Q: What chemical problem does this site on the Hpt domain-containing protein from Mesorhizobium pose?

A: Its helices and loops set greasy patches beside acidic and basic side chains, so a binder must cover the former without stranding the latter. Every structure and binding effect described here is a computational prediction, not a measurement.

Q: The target is: MVQNSIFQPVFAPSGEASGGKNMASAPIDITHLAQQTMNDAELQREVLLIFIDQLAAARREIPAAEGEDRTRLAHKLKGAARAVGAFALSDCAERLMLQPDDAQALKQLDGLADEASRFAQLLAG

The starting binder, a 94-residue minibinder, is: MKKKELEKKIRKAMREFLRGVRSGEDVEEAKKEVFELIKDYALELYKEYTEENEAYREAIDERADDPDNPLDFFVVFDDIREHAKRILEEEEEE

Structure prediction before any mutation:
Amino acid sequence: MVQNSIFQPVFAPSGEASGGKNMASAPIDITHLAQQTMNDAELQREVLLIFIDQLAAARREIPAAEGEDRTRLAHKLKGAARAVGAFALSDCAERLMLQPDDAQALKQLDGLADEASRFAQLLAG
Amino acid sequence: MKKKELEKKIRKAMREFLRGVRSGEDVEEAKKEVFELIKDYALELYKEYTEENEAYREAIDERADDPDNPLDFFVVFDDIREHAKRILEEEEEE
């Protein structure tokens, strides 16, 4: 009998617990998006295509702006990201809305927008 | 059911609005229809749970963050559904 594993439950695989990891690591909350689009696949595609364009614009325009203009652009991105369930991106945009000179948030926003865009493109097909 | 009928109308209106946005059409009437249907949906949803949320339903337009954002109606729609969900959770906790 192995004493350190006398009955460590091998029946609770870490992979199943990663369900929370899948939700936490996903750039877009698919459950939220499905709820927002009322399980309408055509609507989901339309939403995702518009969001992809909004992400491309934000990645170009937000770093080039400053002050009140950046706050306005960040506010717009926050709303769009929240609408589709890109909550990490939305939170980052809100930080820039409140503190437009936050260089760390600006860098983080580019990475999160890139991840959300790639994920949205895969969902839209 | 009136709620399910409104959901069908909302999905259709949202699709038409967003297709118009992507095609560069004048979408002002389509956008107006989406928001009016969302207001009708809020009325049905809150009547199903409580009349006490009437002021919240009337303030729906005030929750839109950016009128130039074509996805802005989802901010309002999400707020309505989260509010109703919170009410249901509070009732179950009692």
């Amino acid at each position: 009998m192995v004493q350190n594993s006398i009955f460590q439950p091998v029946f609770a695989p870490s992979g199943e617990a990663s369900g929370g990891k899948n939700m936490a690591s996903a750039p877009i909350d698919i459950t939220h998006l499905a709820q927002q689009t009322m399980n309408d696949a055509e609507l989901q595609r339309e939403v995702l295509l518009i969001f992809i364009d909004q992400l491309a614009a934000a990645r170009r325009e937000i770093p080039a702006a400053e002050g009140e203009d950046r706050t306005r652009l960040a506010h717009k991105l926050k709303g769009a990201a929240r609408a589709v369930g890109a909550f990490a991106l939305s939170d980052c945009a809100e930080r820039l809305m409140l503190q437009p000179d936050d260089a760390q948030a600006l860098k983080q926003l580019d990475g999160l927008a890139d991840e959300a865009s790639r994920f949205a493109q895969l969902l839209a097909g | 059911m009136k709620k399910k009928e409104l959901e069908k109308k909302i999905r259709k209106a949202m699709r038409e609005f967003l297709r118009g946005v992507r095609s560069g059409e004048d979408v002002e009437e389509a956008k107006k229809e989406v928001f009016e249907l969302i207001k009708d949906y809020a009325l049905e949803l809150y009547k199903e749970y409580t009349e006490e949320n009437e002021a919240y339903r009337e303030a729906i337009d005030e929750r839109a963050d950016d009128p130039d954002n074509p996805l802005d109606f989802f901010v309002v729609f999400d707020d309505i559904r989260e509010h109703a969900k919170r009410i249901l959770e509070e009732e179950e906790e009692e």

Each trial makes substitutions in the working design, the best binder so far. The first combines R15→H, F74→Q and V75→L. R15 pairs with target D40 and E42, F74 lies against target Q36, V47 and A83, and V75 meets target G79. Worth it?

A: Probably not; predicted binding falls sharply, and no reliable pose emerges. Losing both a positive charge and a hydrophobic contact could explain it.

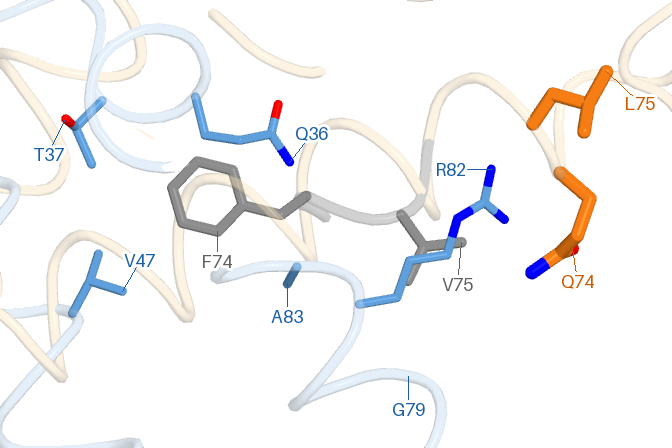
F74→Q and V75→L near target Q36, V47, G79 and A83, with old side chains gray, new ones orange and target residues blue. These views use one predicted model apiece and draw its polar contacts as dashes; the text counts only contacts that most of the models share.

Q: L18 rests on target E46, V47 and I50. Does L18→M with F74→E enhance affinity?

A: No, predicted affinity is greatly diminished, and the binder's placement is uncertain. A carboxylate probably suits the nonpolar surface of target V47 and A83 poorly.

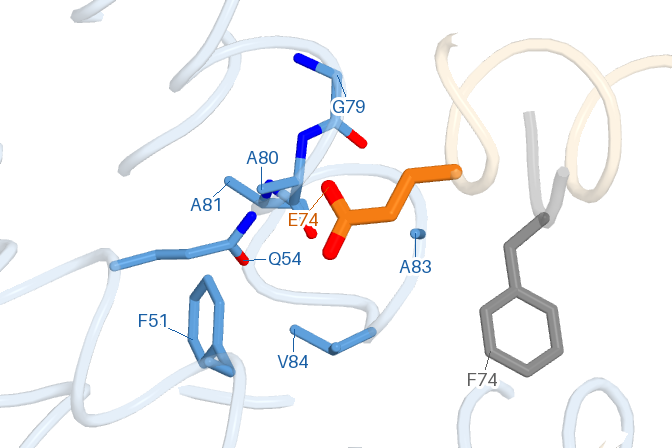
F74→E near target F51, A80 and A83.

Q: M14 touches target L43. Which way do M14→V and F74→Q push binding?

A: Steeply downward in the prediction, again without a trustworthy pose. Valine has less reach and glutamine is polar, so both may weaken hydrophobic packing.

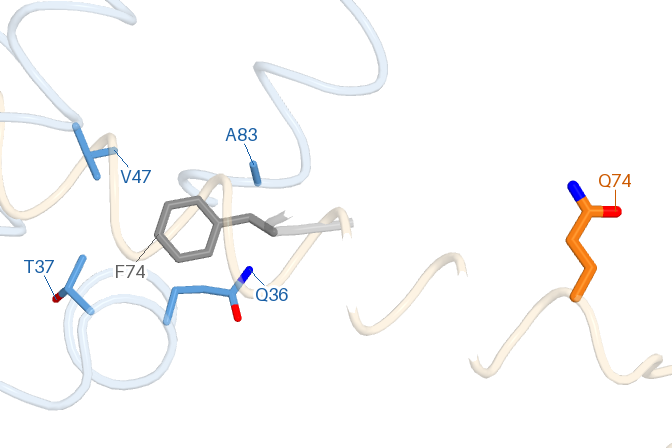
F74→Q near target Q36, V47 and A83.

Q: R22 pairs with target E46 and lies across L49 and I50, while binder L71 contacts target V47, I50 and F51. With R22→T and L71→R, is the complex more or less stable?

A: Far less stable, as modelled, with no dependable pose. Arginine plausibly disrupts the greasy patch, and threonine cannot keep the salt bridge.

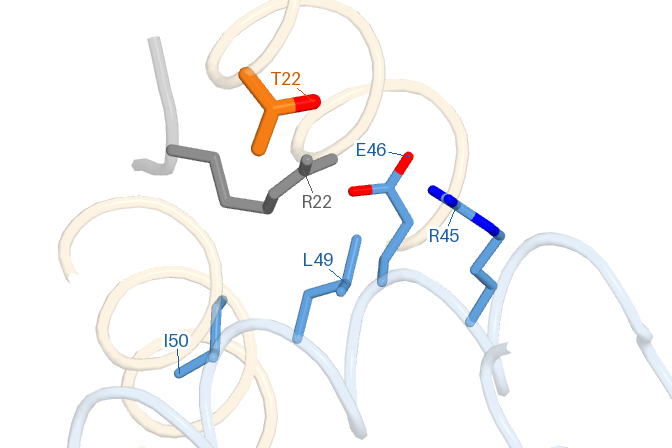
R22→T near target E46, L49 and I50.

Q: Would F74→Q with V75→W, facing target V47, A83 and G79, mature affinity?

A: No, predicted affinity erodes severely, and no convincing complex forms. Tryptophan may crowd the target helix. Every variant so far with a polar residue at binder position 74 fares this way, though each has other substitutions.

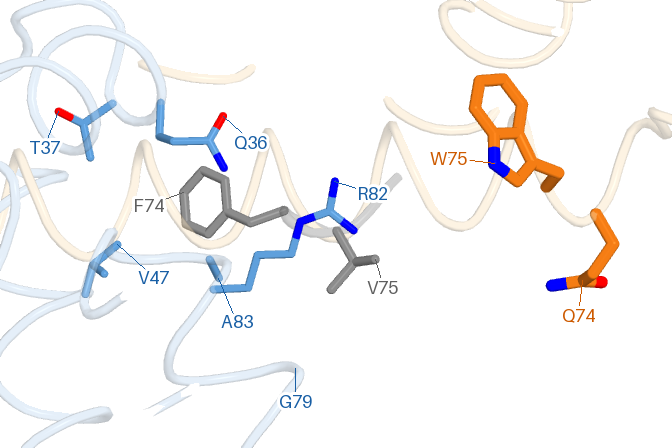
F74→Q and V75→W near target V47, G79 and A83.

Q: Consider D65→E, F77→M and D78→S. D65 grazes target H75 and G79, F77 covers target M38, and D78 touches target Q36 and pairs with R82. Worth making?

A: Probably not; binding is predicted to fall. S78 hydrogen-bonds to target Q36, but E65 and M77 find no lasting partner. The new bonds apparently do not repay the lost packing and salt bridge.

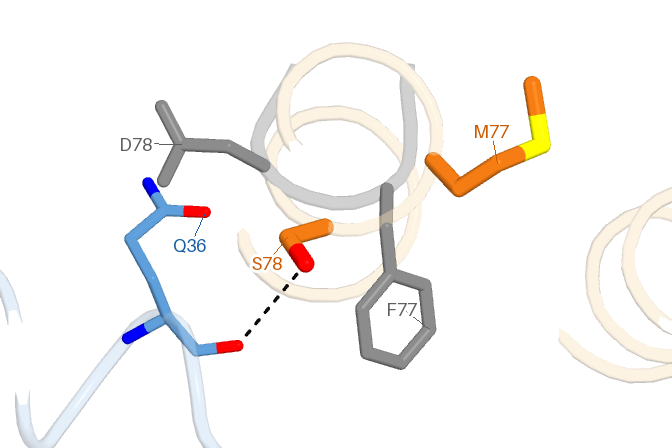
D78→S and F77→M with target Q36.

Q: A55 has no steady target contact. Does A55→E with F74→L, facing target Q36, V47 and A83, improve affinity?

A: Yes, predicted affinity is enhanced, and this becomes the working design. L74 keeps phenylalanine's packing partners and backbone hydrogen bond to target Q36, so a ring seems unnecessary. E55 stays off the target, and the contacts do not explain the gain.

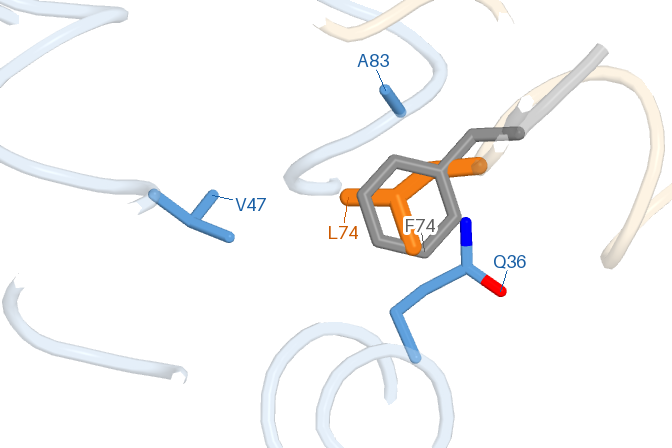
F74→L near target Q36, V47 and A83.

Q: V75 now touches target G79, R82 and A83, while binder H83 and L88 lack steady contacts. Where do V75→I, H83→Y and L88→E push binding?

A: Upward, by prediction, and all three carry forward. I75 sits on target G79 and A83; Y83 and E88 make no regular contact. Isoleucine may fill the space over those small residues better, but its contribution is not isolated.

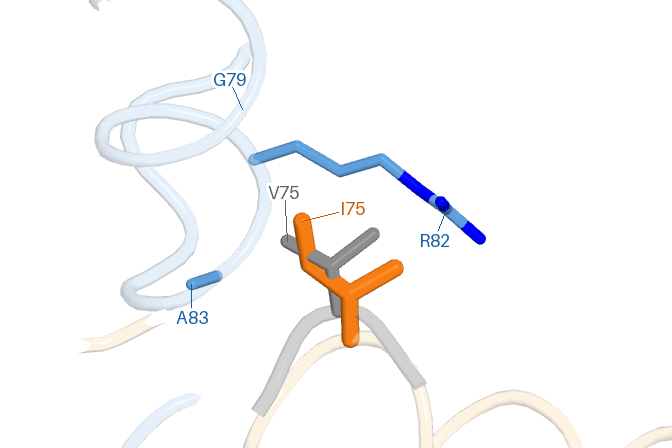
V75→I near target G79, R82 and A83.

Q: R22 still pairs with target E46, and binder D66 brushes target K76. Do R22→I and D66→E make the complex more or less stable?

A: Much less stable in the prediction, with no credible pose. Isoleucine gives up the salt bridge, though the longer acid could also be responsible.

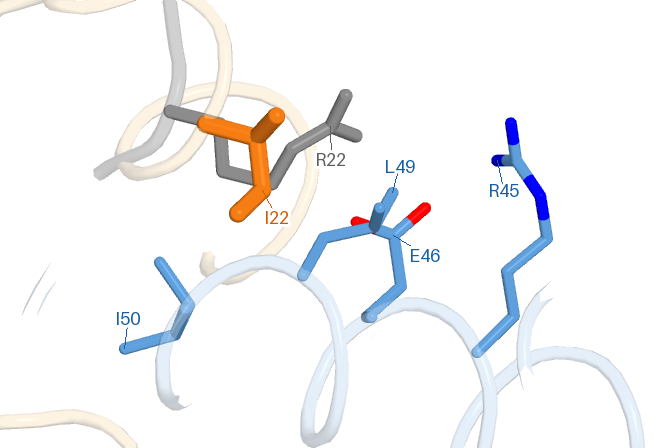
R22→I near target E46, L49 and I50.

Q: R11 touches target M38 and pairs with D40, binder R15 pairs with target D40 and E42, and binder D78 touches target Q36. Are R11→F, R15→K and D78→H affinity-maturing?

A: No, they erode predicted affinity. K15 keeps both salt bridges and H78 still meets target Q36. F11 packs against target M38 and L43 but cannot pair with D40, and binder E7 and I10 lose target M38. Those losses may outweigh the new packing.

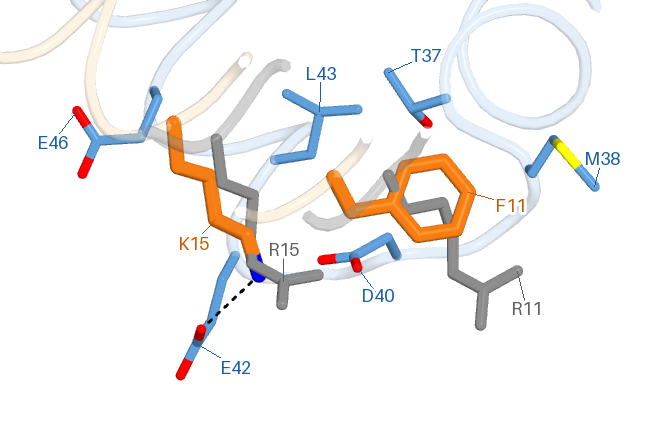
R15→K and R11→F near target M38, D40, E42 and L43.

Q: E7 touches target M38, R19 pairs with target E42 and E46, and R81 hydrogen-bonds to target Q35 and Q36. Are E7→K, R19→Q and R81→K worthwhile?

A: Probably not; weaker binding is expected. K7 keeps target M38, but K81 bonds only to target Q36. Q19 trades its salt bridges for a hydrogen bond to target E46, probably a poorer match for this acidic stretch.

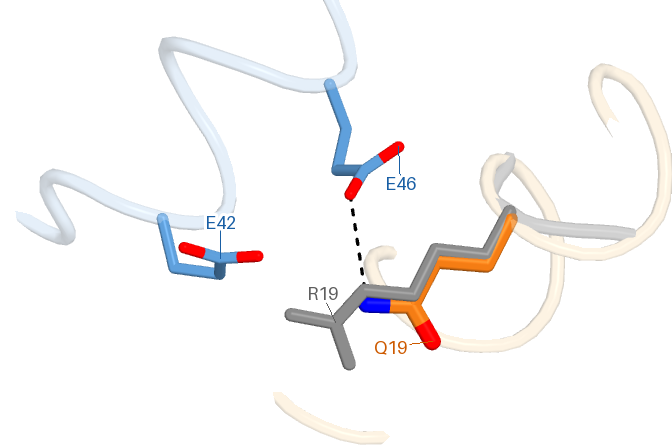
R19→Q near target E42 and E46.

Q: L18 rests on target E46 and V47, and binder D79 pairs with target R82. Do L18→I and D79→H enhance affinity?

A: No, computed affinity is diminished. I18 adds target I50, but H79 loses hold of the target, and binder R22 switches from target E46 to D53. The missing salt bridge to target R82 is a plausible cost.

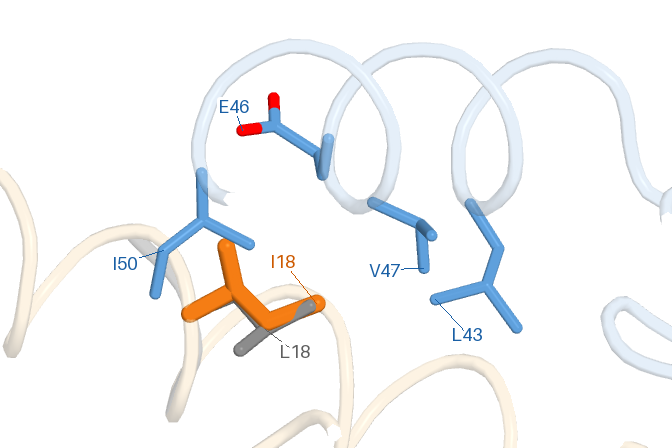
L18→I near target E46, V47 and I50.

Q: Which way does binding move with R11→H, at target M38 and D40, plus D66→E, beside target K76?

A: Far downward, the prediction says. H11 keeps only a hydrogen bond and packing where arginine had a salt bridge, and E66 has no steady partner. The pose shifts, and binder L74 loses its backbone bond to target Q36. Both trials containing D66→E drop sharply, so it is also suspect.

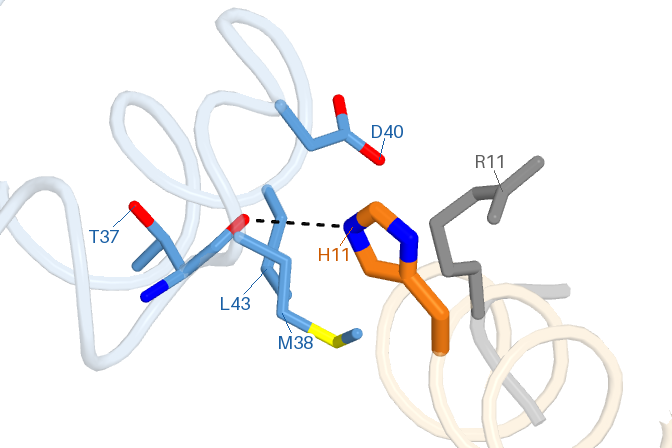
R11→H near target M38 and D40.

Q: Next come R22→K, L45→A and D65→A. Only R22 has steady contacts, with target E46, L49 and I50. More stable or less?

A: Less stable, as computed. K22 pairs with target D53 and leaves the old partners, while both alanines stay off the target. Charge alone may not replace arginine's packing, and trimming L45 could loosen the binder's own fold.

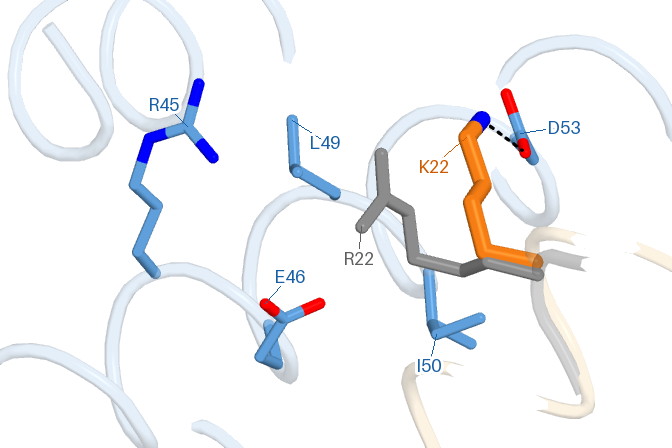
R22→K near target E46, L49, I50 and D53.

Q: Y46 has no steady contact, and N69 hydrogen-bonds to target Q54 and touches A80. Would Y46→F and N69→S mature affinity?

A: Yes, predicted affinity matures, and both join the working design. S69 keeps target Q54 and touches K76, while F46 grazes target F7. The pose shifts: binder R63 and I75 reach target N4, and binder D68 bonds to target H75. This wider interface may explain the gain, which neither substitution can claim alone.

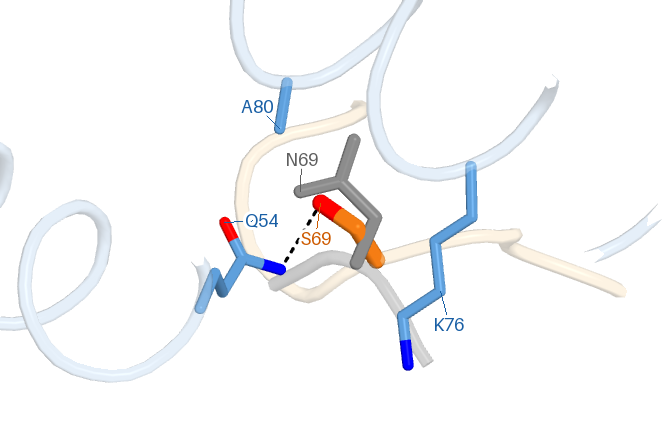
N69→S near target Q54, K76 and A80.

Q: I75 lies against target N4, G79 and A83, and binder I87 has no steady contact. Are I75→D and I87→V worth it?

A: Probably not; modelled binding falls. D75 pairs with target R82 but surrenders its packing, and the binder loses bonds to target N4 and S5. Nonpolar coverage seems more valuable here than another ion pair.

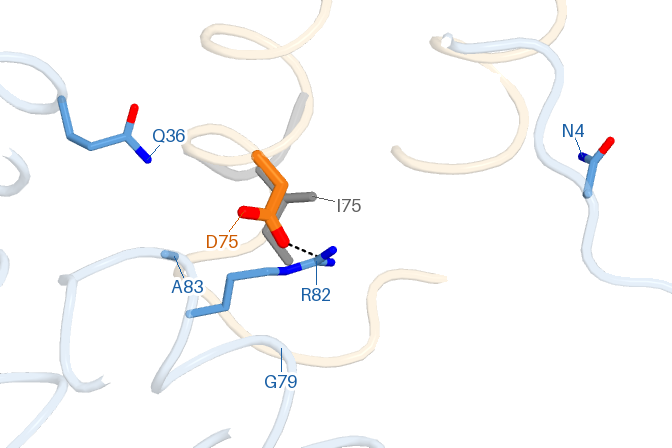
I75→D near target N4, G79, R82 and A83.

Q: D72 has no steady contact, whereas D79 pairs with target R82, hydrogen-bonds to target S5 and I6, and touches F7. Do D72→Q and D79→F enhance affinity?

A: No, predicted affinity is greatly diminished. Q72 stays off the target and F79 only skims target F7. The pose shifts, losing contacts with target N4, I6 and H75. A ring presumably cannot replace the carboxylate's polar network.

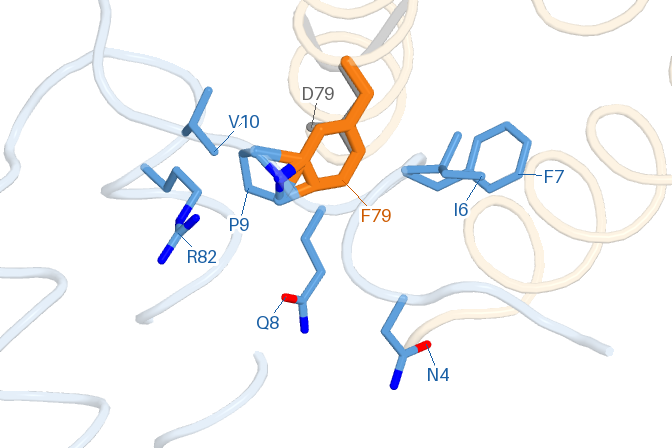
D79→F near target I6, F7 and R82.

Q: Which design is best overall?

A: The one carrying Y46→F, A55→E, N69→S, F74→L, V75→I, H83→Y and L88→E. It is predicted to bind far better than the start, with a confidently modelled interface.

Its sequence is: MKKKELEKKIRKAMREFLRGVRSGEDVEEAKKEVFELIKDYALELFKEYTEENEEYREAIDERADDPDSPLDFLIVFDDIREYAKRIEEEEEEE

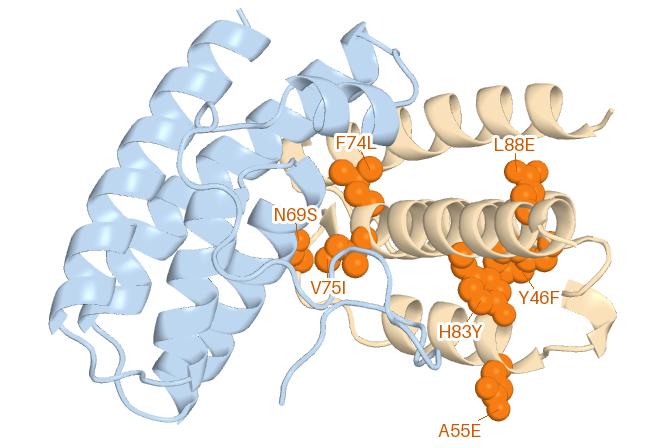
The final complex, with the target pale blue, the binder pale orange and side chains that differ from the start as orange spheres.

Q: What does this target want from a binder?

A: The predictions favor a hydrophobic center: binder L18, L71 and L74 over target V47, I50, F51 and A83, binder I75 over target G79 and A83, and binder M14 and F77 against target M38. Around it, they favor arginines at binder 11, 15, 19 and 22 facing target D40, E42 and E46, and aspartates at binder 78 and 79 facing target R82. Binder S69 bonds to target Q54, while binder Y56, I60, V76 and Y83 cover target I6 and F7.

They disfavor polar or charged side chains at binder 71, 74 and 75, replacing those arginines or aspartates, and lengthening binder D66. Since every trial combines substitutions, each preference remains an inference.